Interviewer: The target is a DUF7742 domain-containing protein from Paracoccaceae, possibly just one domain of it.

Target sequence: MRTITHADVVRVARSVMRVPEPCVRAEISRYLAQAHAADLYRKRFGRIHPFWGNGSLGGAVPHLPAGCMEHSLSSPAYLRAIASVIEAVLDWRDRAE

Starting antibody, numbered sequentially along each chain: VH: EVQLVESGGGLVQPGGSLRLSCAASGFTFDDGEHHWVRQAPGKGLEWVARIDLEDGTTRYADSVKGRFTISADTSKNTAYLQMNSLRAEDTAVYYCAKATPDDDDSPDPVWGQGTLVTVSS VL: DIQMTQSPSSLSASVGDRVTITCRASQDISLYGFSFLAWYQQKPGKAPKLLIYWTDELQSGVPSRFSGSGSGTDFTLTISSLQPEDFATYYCQQGLFKKDTFGQGTKVEIK

Predicted complex (target, then binder):
Amino acid sequence: MRTITHADVVRVARSVMRVPEPCVRAEISRYLAQAHAADLYRKRFGRIHPFWGNGSLGGAVPHLPAGCMEHSLSSPAYLRAIASVIEAVLDWRDRAE
Amino acid sequence: EVQLVESGGGLVQPGGSLRLSCAASGFTFDDGEHHWVRQAPGKGLEWVARIDLEDGTTRYADSVKGRFTISADTSKNTAYLQMNSLRAEDTAVYYCAKATPDDDDSPDPVWGQGTLVTVSS
Amino acid sequence: DIQMTQSPSSLSASVGDRVTITCRASQDISLYGFSFLAWYQQKPGKAPKLLIYWTDELQSGVPSRFSGSGSGTDFTLTISSLQPEDFATYYCQQGLFKKDTFGQGTKVEIK
């Protein structure tokens, strides 16, 4: 999987803020898996995935409103979303591959 | 034009060693996957190894793990397969294969012509 | 590890025939509803050529008579109207998970 940037974490966190709490982790895990598959698709076949992008985590997120600014870290909901993304990334890295 | 050229094949005795080279030309050698795939005479394709040029991660088929080492030298646009403790069942034509991932209309995944390795007394 | 089994091992056909080759994985190779399988063509003395990737995506320059389908464990390559240049050996491949695996091949011969 490609290097995960701060911008990737922000984009996933924003995308899951309206996701019901019990579904948040599954949604983030789905984006991680899709980003991984898109990275292999790019590296194996020389093609960018038409739906999942170029293998970046942020590129796998399909439905982010245009022009949205980063939410404040003082927002408890946004901070919880960020934390959920970070935990999912750590769990993904422990499973690596 | 994009090309891969294998070299280093030949006749070797069981227990011996060989190093295969896969020289790339016509594309950037800093991303994507390099693969080695072999084909014993009259048999099918067998994947041998791959290296991810982005992070250096390697993977091997169980049949060669511990005996073969894949590597790459980006300054020479060349990938290598170091083959140690060779056995008769390693006799095959060895192909290298690569795709270069980028945003351009990349060429198809490229295969070399193959280099023959014969392991025999 | 994932085993890939092709069927048939060989077949004889005439120009214009519809040819179907199957590939079965020993376990589900899907990821969130998408299956990651490639098909290659190999002629004697030549390196393999990619025909189809991502189960059903046609590689650039490959004739539209080639098509792929399938999901989960069962995959199919179809040649809708066999041409003289299609007599070759065909391989399926998976490689999404850890190790790559080729099927044993299917030889398509002239009748």

Designer: All structures and binding effects here are computed, not measured.

Interviewer: The first mutant combines H:E33→D and L:Y53→N, with H: and L: marking the antibody's heavy and light chains and target residues left unprefixed. What do the old side chains touch?

Designer: H:E33 in CDR-H1 rests on K43 and forms a salt bridge with R44. Framework residue L:Y53 lies against Y41, F45 and R47, hydrogen-bonding to R47. The predicted effect is negative, with no reliable pose. Both replacements are shorter and may fall short of their partners. The starting design remains the template, the best design so far.

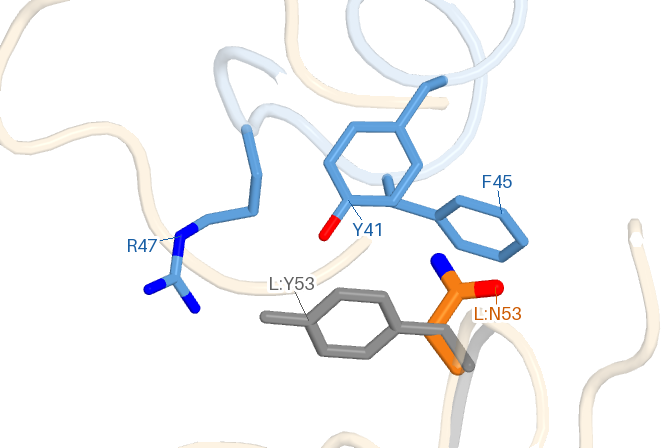
L:Y53→N near target Y41, F45 and R47, with the old side chain gray, the new one orange and the target blue. The close-ups each come from a single predicted structure, whose polar contacts are dashed; the text follows the consensus of the predictions, so the two can differ.

Interviewer: What about H:P109→R with L:L31→S?

Designer: H:P109 in CDR-H3 grazes R44, and L:L31 in CDR-L1 sits on A33. Predicted affinity decreases, and the placement is uncertain. Arginine might repel R44, or serine might give up a hydrophobic contact.

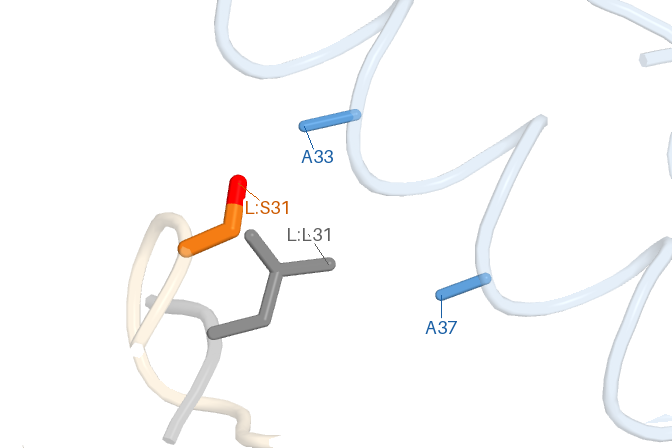
L:L31→S with target A33 and A37.

Interviewer: And H:R50→Y with L:A38→L?

Designer: H:R50 in CDR-H2 is close to the similarly charged R44, while L:A38 in CDR-L1 touches F45. This mutant scores below the template and has no dependable pose. Removing a repulsion sounds helpful, but either new side chain may fit poorly.

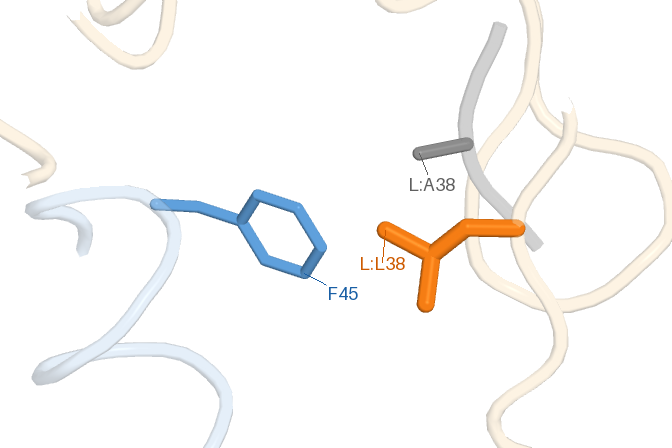
L:A38→L beside target F45.

Interviewer: Next come H:R59→K and H:A99→Y.

Designer: H:R59 in CDR-H2 pairs with the charge of E97, and H:A99 in CDR-H3 contacts F45. The pair is expected to reduce affinity, and the model cannot settle on a complex. Lysine keeps the charge, so I suspect tyrosine is too bulky here.

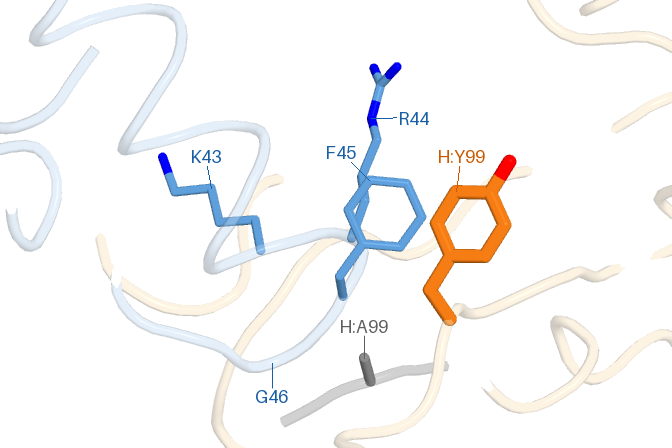
H:A99→Y with target K43, R44, F45 and G46.

Interviewer: What does H:E54→P do alone?

Designer: This CDR-H2 glutamate makes salt bridges with R2, R42 and K43, though it also lies near acidic D39. The predicted effect is negative, without a trustworthy pose. Proline removes the charge facing a basic cluster and restricts the backbone, and either could hurt.

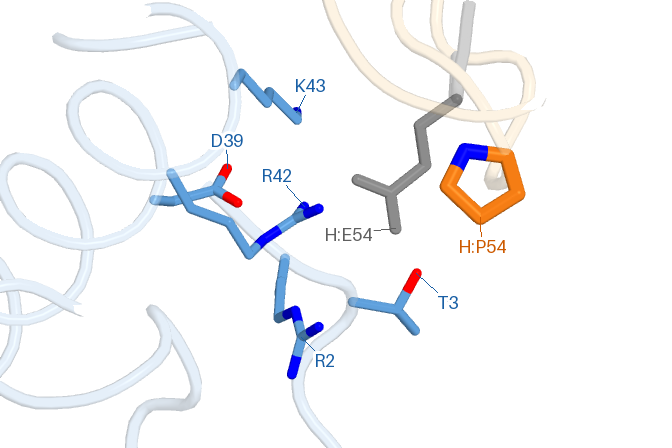
H:E54→P among target R2, T3, D39, R42 and K43.

Interviewer: Suppose H:R59→K comes with H:P109→Y.

Designer: The old residues bridge to E97 and brush R44, respectively. Predicted affinity is essentially unchanged, so the template stays. Lysine keeps the salt bridge and tyrosine only skims R44, while a few contacts shift elsewhere. That strengthens the suspicion against H:A99→Y in the earlier pair.

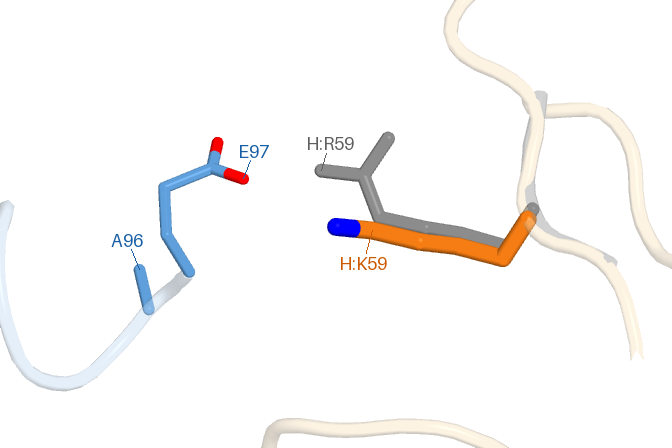
H:R59→K with target A96 and E97.

Interviewer: How about H:P101→Q and L:G95→F?

Designer: H:P101 in CDR-H3 leans on R42, and L:G95 in CDR-L3 hardly reaches R44. Predicted affinity increases greatly, and this becomes the template. Glutamine adds a hydrogen bond to the R42 backbone, and phenylalanine nestles against L40, R44 and F45, probably filling space that glycine leaves empty. H:E33 also gains a salt bridge and a backbone hydrogen bond with K43, though H:D31 loses its bridge to R42. The credit can't be divided from this mutant.

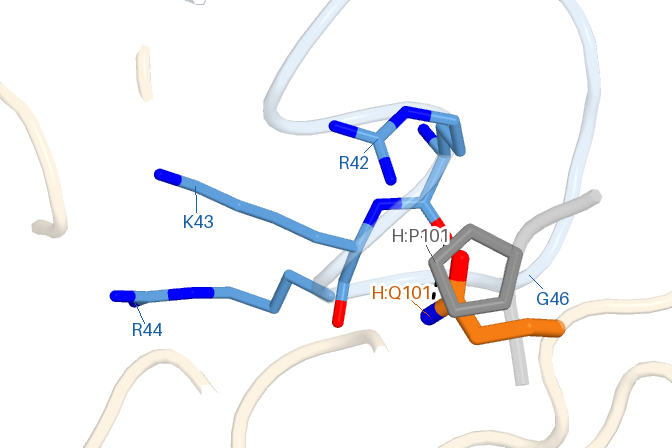
H:P101→Q with target R42, K43, R44 and G46.

Interviewer: On that template, what happens with L:E57→W?

Designer: L:E57 in CDR-L2 hydrogen-bonds to Y41. The mutant scores far below the template, with no convincing pose. Tryptophan cannot accept that bond as a carboxylate does, and its bulk may crowd the site.

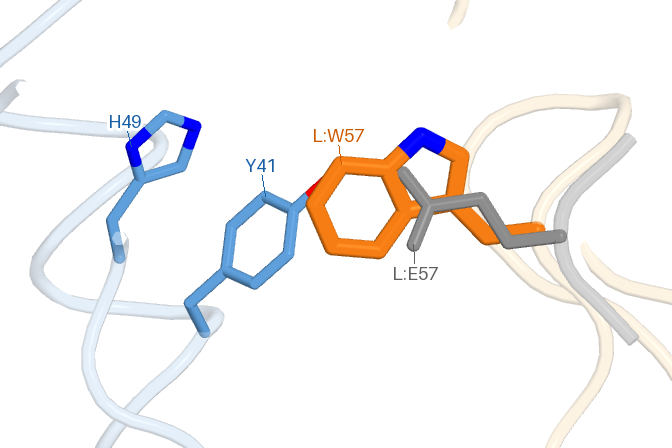
L:E57→W near target Y41 and H49.

Interviewer: Take H:R50→L together with L:F97→I.

Designer: H:R50 still neighbors R44, and L:F97 in CDR-L3 lies among H36, W92, R95 and A96. The predicted effect is strongly negative, and the pose is unresolved. Isoleucine may cover that patch less well than a flat ring. But both mutants replacing H:R50 fall behind, so the arginine may matter despite its charge.

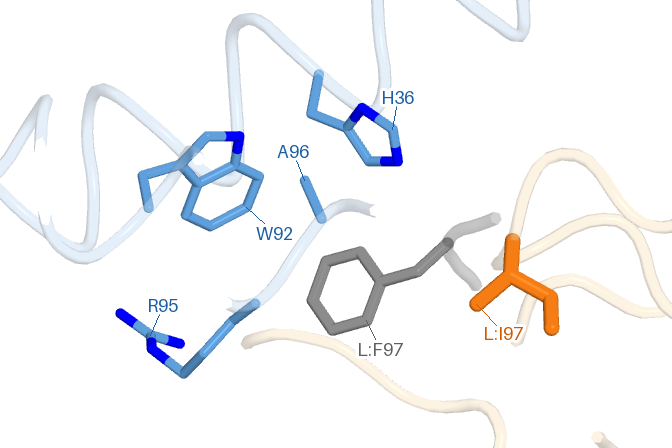
L:F97→I with target H36, W92, R95 and A96.

Interviewer: What of H:E33→Y?

Designer: The glutamate now touches K43 and R44, forms salt bridges with both, and bonds to K43 backbone to backbone. The edit is expected to reduce affinity sharply, and no firm pose emerges. Tyrosine has no charge to offer them. Given the earlier aspartate mutant, reach may matter too, although that one carries a second edit.

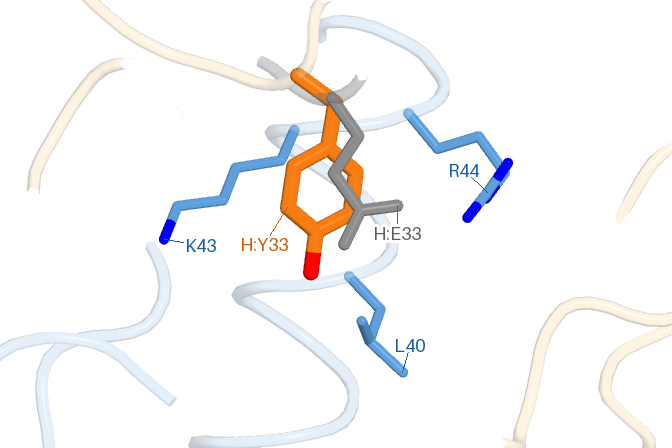
H:E33→Y with target L40, K43 and R44.

Interviewer: And L:F95→L?

Designer: That ring sits against L40, R44 and F45. Predicted affinity decreases steeply, leaving the binding geometry in doubt. Leucine is hydrophobic too, so the site probably needs the ring's size or flat shape.

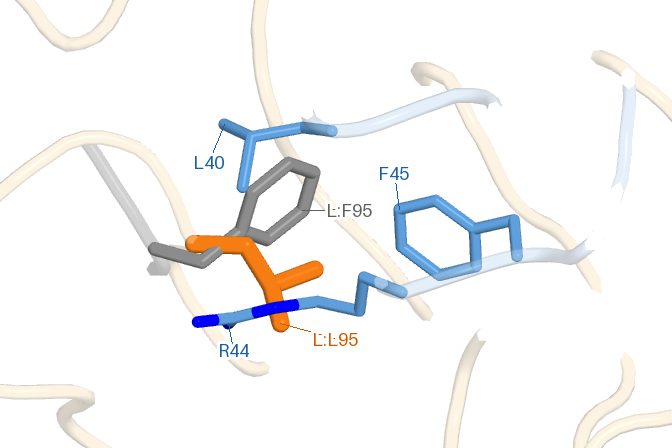
L:F95→L against target L40, R44 and F45.

Interviewer: Now H:G32→A with L:L31→V.

Designer: H:G32 in CDR-H1 just brushes K43, and L:L31 now touches both A33 and W92. The mutant scores far below the template and cannot be placed reliably. An added methyl could disturb the loop beside H:E33, or valine could fit less well than leucine.

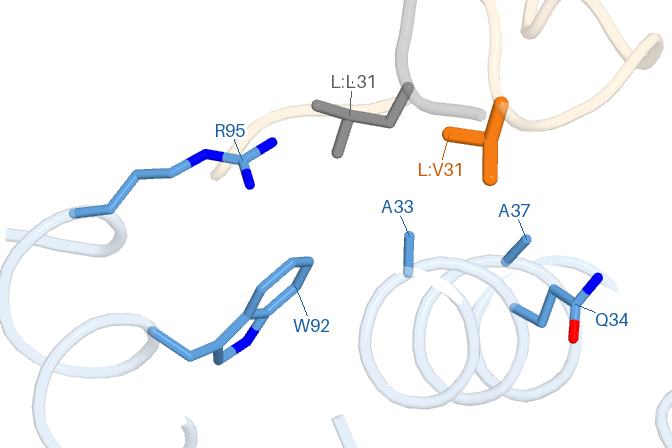
L:L31→V with target A33, Q34, A37, W92 and R95.

Interviewer: What does H:S106→P bring?

Designer: This CDR-H3 serine has no lasting contact with the target. The edit is expected to enhance affinity, and it is carried into the template. Proline rests on R47, and H:Q101 picks up a contact with G46. It may also stiffen CDR-H3 in a shape that suits this target loop.

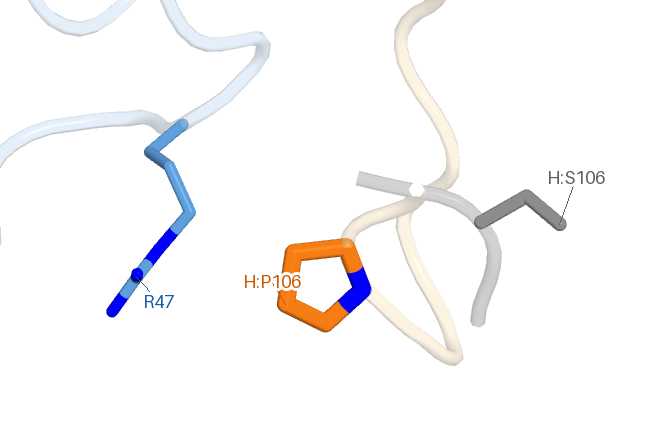
H:S106→P beside target R47.

Interviewer: Consider H:P107→G and L:E57→K.

Designer: H:P107 in CDR-H3 makes no steady contact, while L:E57 bonds to Y41. The predicted effect is heavily negative, with no credible pose. Glycine might loosen the loop, but lysine, like tryptophan earlier, cannot accept the bond from Y41, and it adds positive charge near a basic surface.

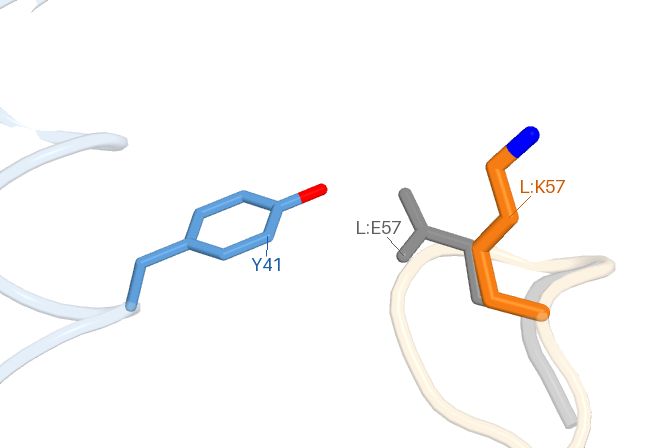
L:E57→K near target Y41.

Interviewer: What about H:P109→Y with L:Y32→F?

Designer: H:P109 has no consistent contact in this template, and L:Y32 in CDR-L1 lies along S29, R30 and A33. The mutant scores above the template and replaces it. Phenylalanine keeps the same partners, and tyrosine only grazes R44. H:D31 regains its bridge to R42, and H:P107 takes over the G46 and R47 contacts from H:Q101 and H:P106. The edited residues' own contacts don't explain the gain, and neither edit is tested alone.

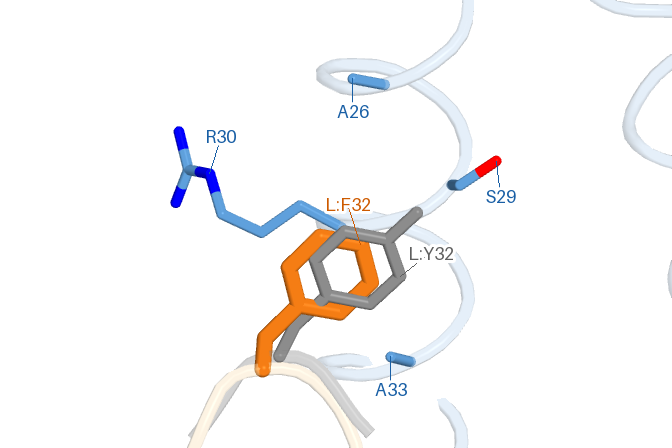
L:Y32→F with target A26, S29, R30 and A33.

Interviewer: Then H:P107→G with H:D108→Q?

Designer: H:P107 now rests on G46 and R47, and its CDR-H3 neighbor H:D108 has no stable partner. The predicted effect is neutral, so the template stands. Glycine forms a backbone hydrogen bond with G46, perhaps offsetting the lost packing, and glutamine finds no steady contact. This points toward L:E57→K as the problem in the earlier pair, although the template differs.

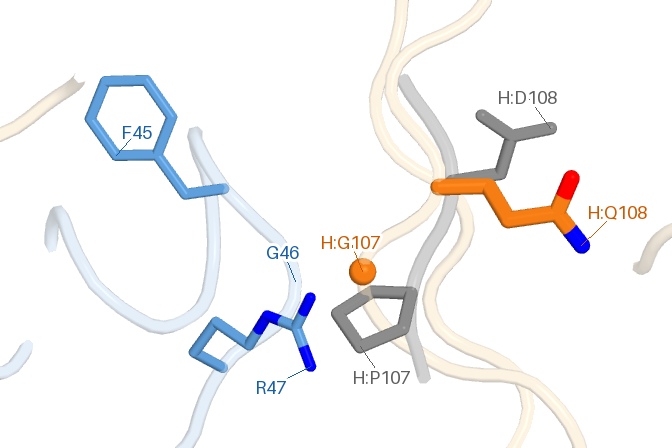
H:P107→G and H:D108→Q with target F45, G46 and R47.

Interviewer: How do L:D56→N and L:F95→G fare?

Designer: L:D56 in CDR-L2 has no persistent contact, whereas L:F95 covers L40, R44 and F45. Predicted affinity decreases by a wide margin. Asparagine stays unengaged, and glycine makes a backbone hydrogen bond to R44 but loses the ring's packing. The bond from L:E57 to Y41 also disappears. As with leucine, the missing ring is the likely cause.

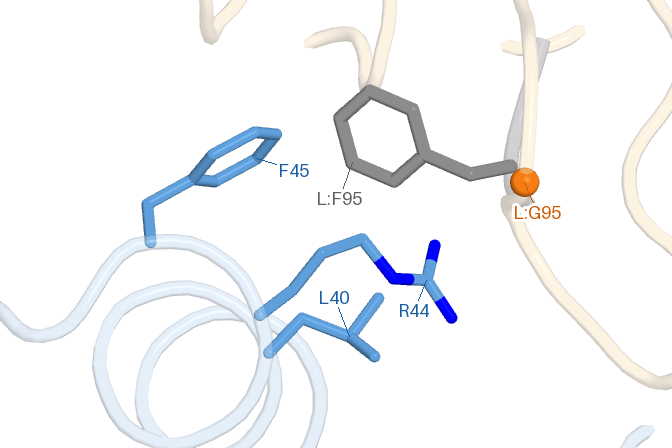
L:F95→G with target L40, R44 and F45.

Interviewer: And L:L31→V by itself?

Designer: The leucine touches A33 and W92. The edit is expected to reduce affinity. Valine keeps both partners, and L:F34 even gains contacts with A33 and Q34, so the contacts don't explain the drop. A shorter, branched side chain may simply fit less snugly.

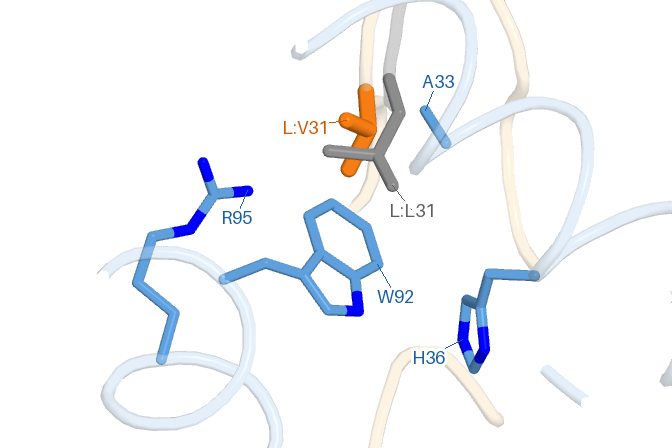
L:L31→V with target A33, H36, W92 and R95.

Interviewer: Which design is best overall?

Designer: The template carrying H:P101→Q, H:S106→P, H:P109→Y, L:Y32→F and L:G95→F. Its predicted affinity is far above the start's, and its interface is modelled with confidence.

Final sequences: VH: EVQLVESGGGLVQPGGSLRLSCAASGFTFDDGEHHWVRQAPGKGLEWVARIDLEDGTTRYADSVKGRFTISADTSKNTAYLQMNSLRAEDTAVYYCAKATQDDDDPPDYVWGQGTLVTVSS VL: DIQMTQSPSSLSASVGDRVTITCRASQDISLFGFSFLAWYQQKPGKAPKLLIYWTDELQSGVPSRFSGSGSGTDFTLTISSLQPEDFATYYCQQFLFKKDTFGQGTKVEIK

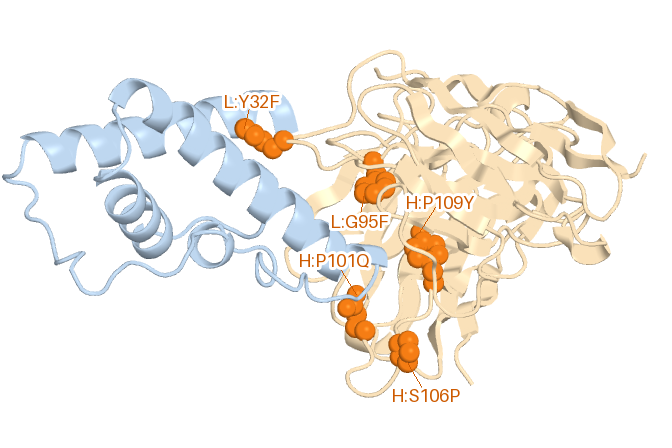
The final complex, with the target pale blue, the binder pale orange and side chains that differ from the start as orange spheres.

Interviewer: What does this target want from a binder?

Designer: The predictions favor acidic side chains facing its basic residues: H:E33 at K43 and R44, and H:E54 at R2 and R42, supported by H:D31, H:D52 and L:D100. They also favor hydrophobic cover along the helical surface, with phenylalanine at L:95 against L40, R44 and F45, and leucine at L:31 against A33 and W92. L:F97 beside H36 and W92, and L:Y53 on F45, look worth keeping, though they are only changed in pairs. Y41 appears to want an acceptor such as L:E57. In CDR-H3, the favored design has glutamine at H:101 bonding to the R42 backbone and proline at H:106.

They disfavor removing the charges at H:33 and H:54, shrinking L:95 or L:31, and putting tryptophan or lysine at L:57. More tentatively, avoid bulk at H:99 and L:38 beside F45, and don't assume that replacing H:R50 helps just because it sits near a like charge.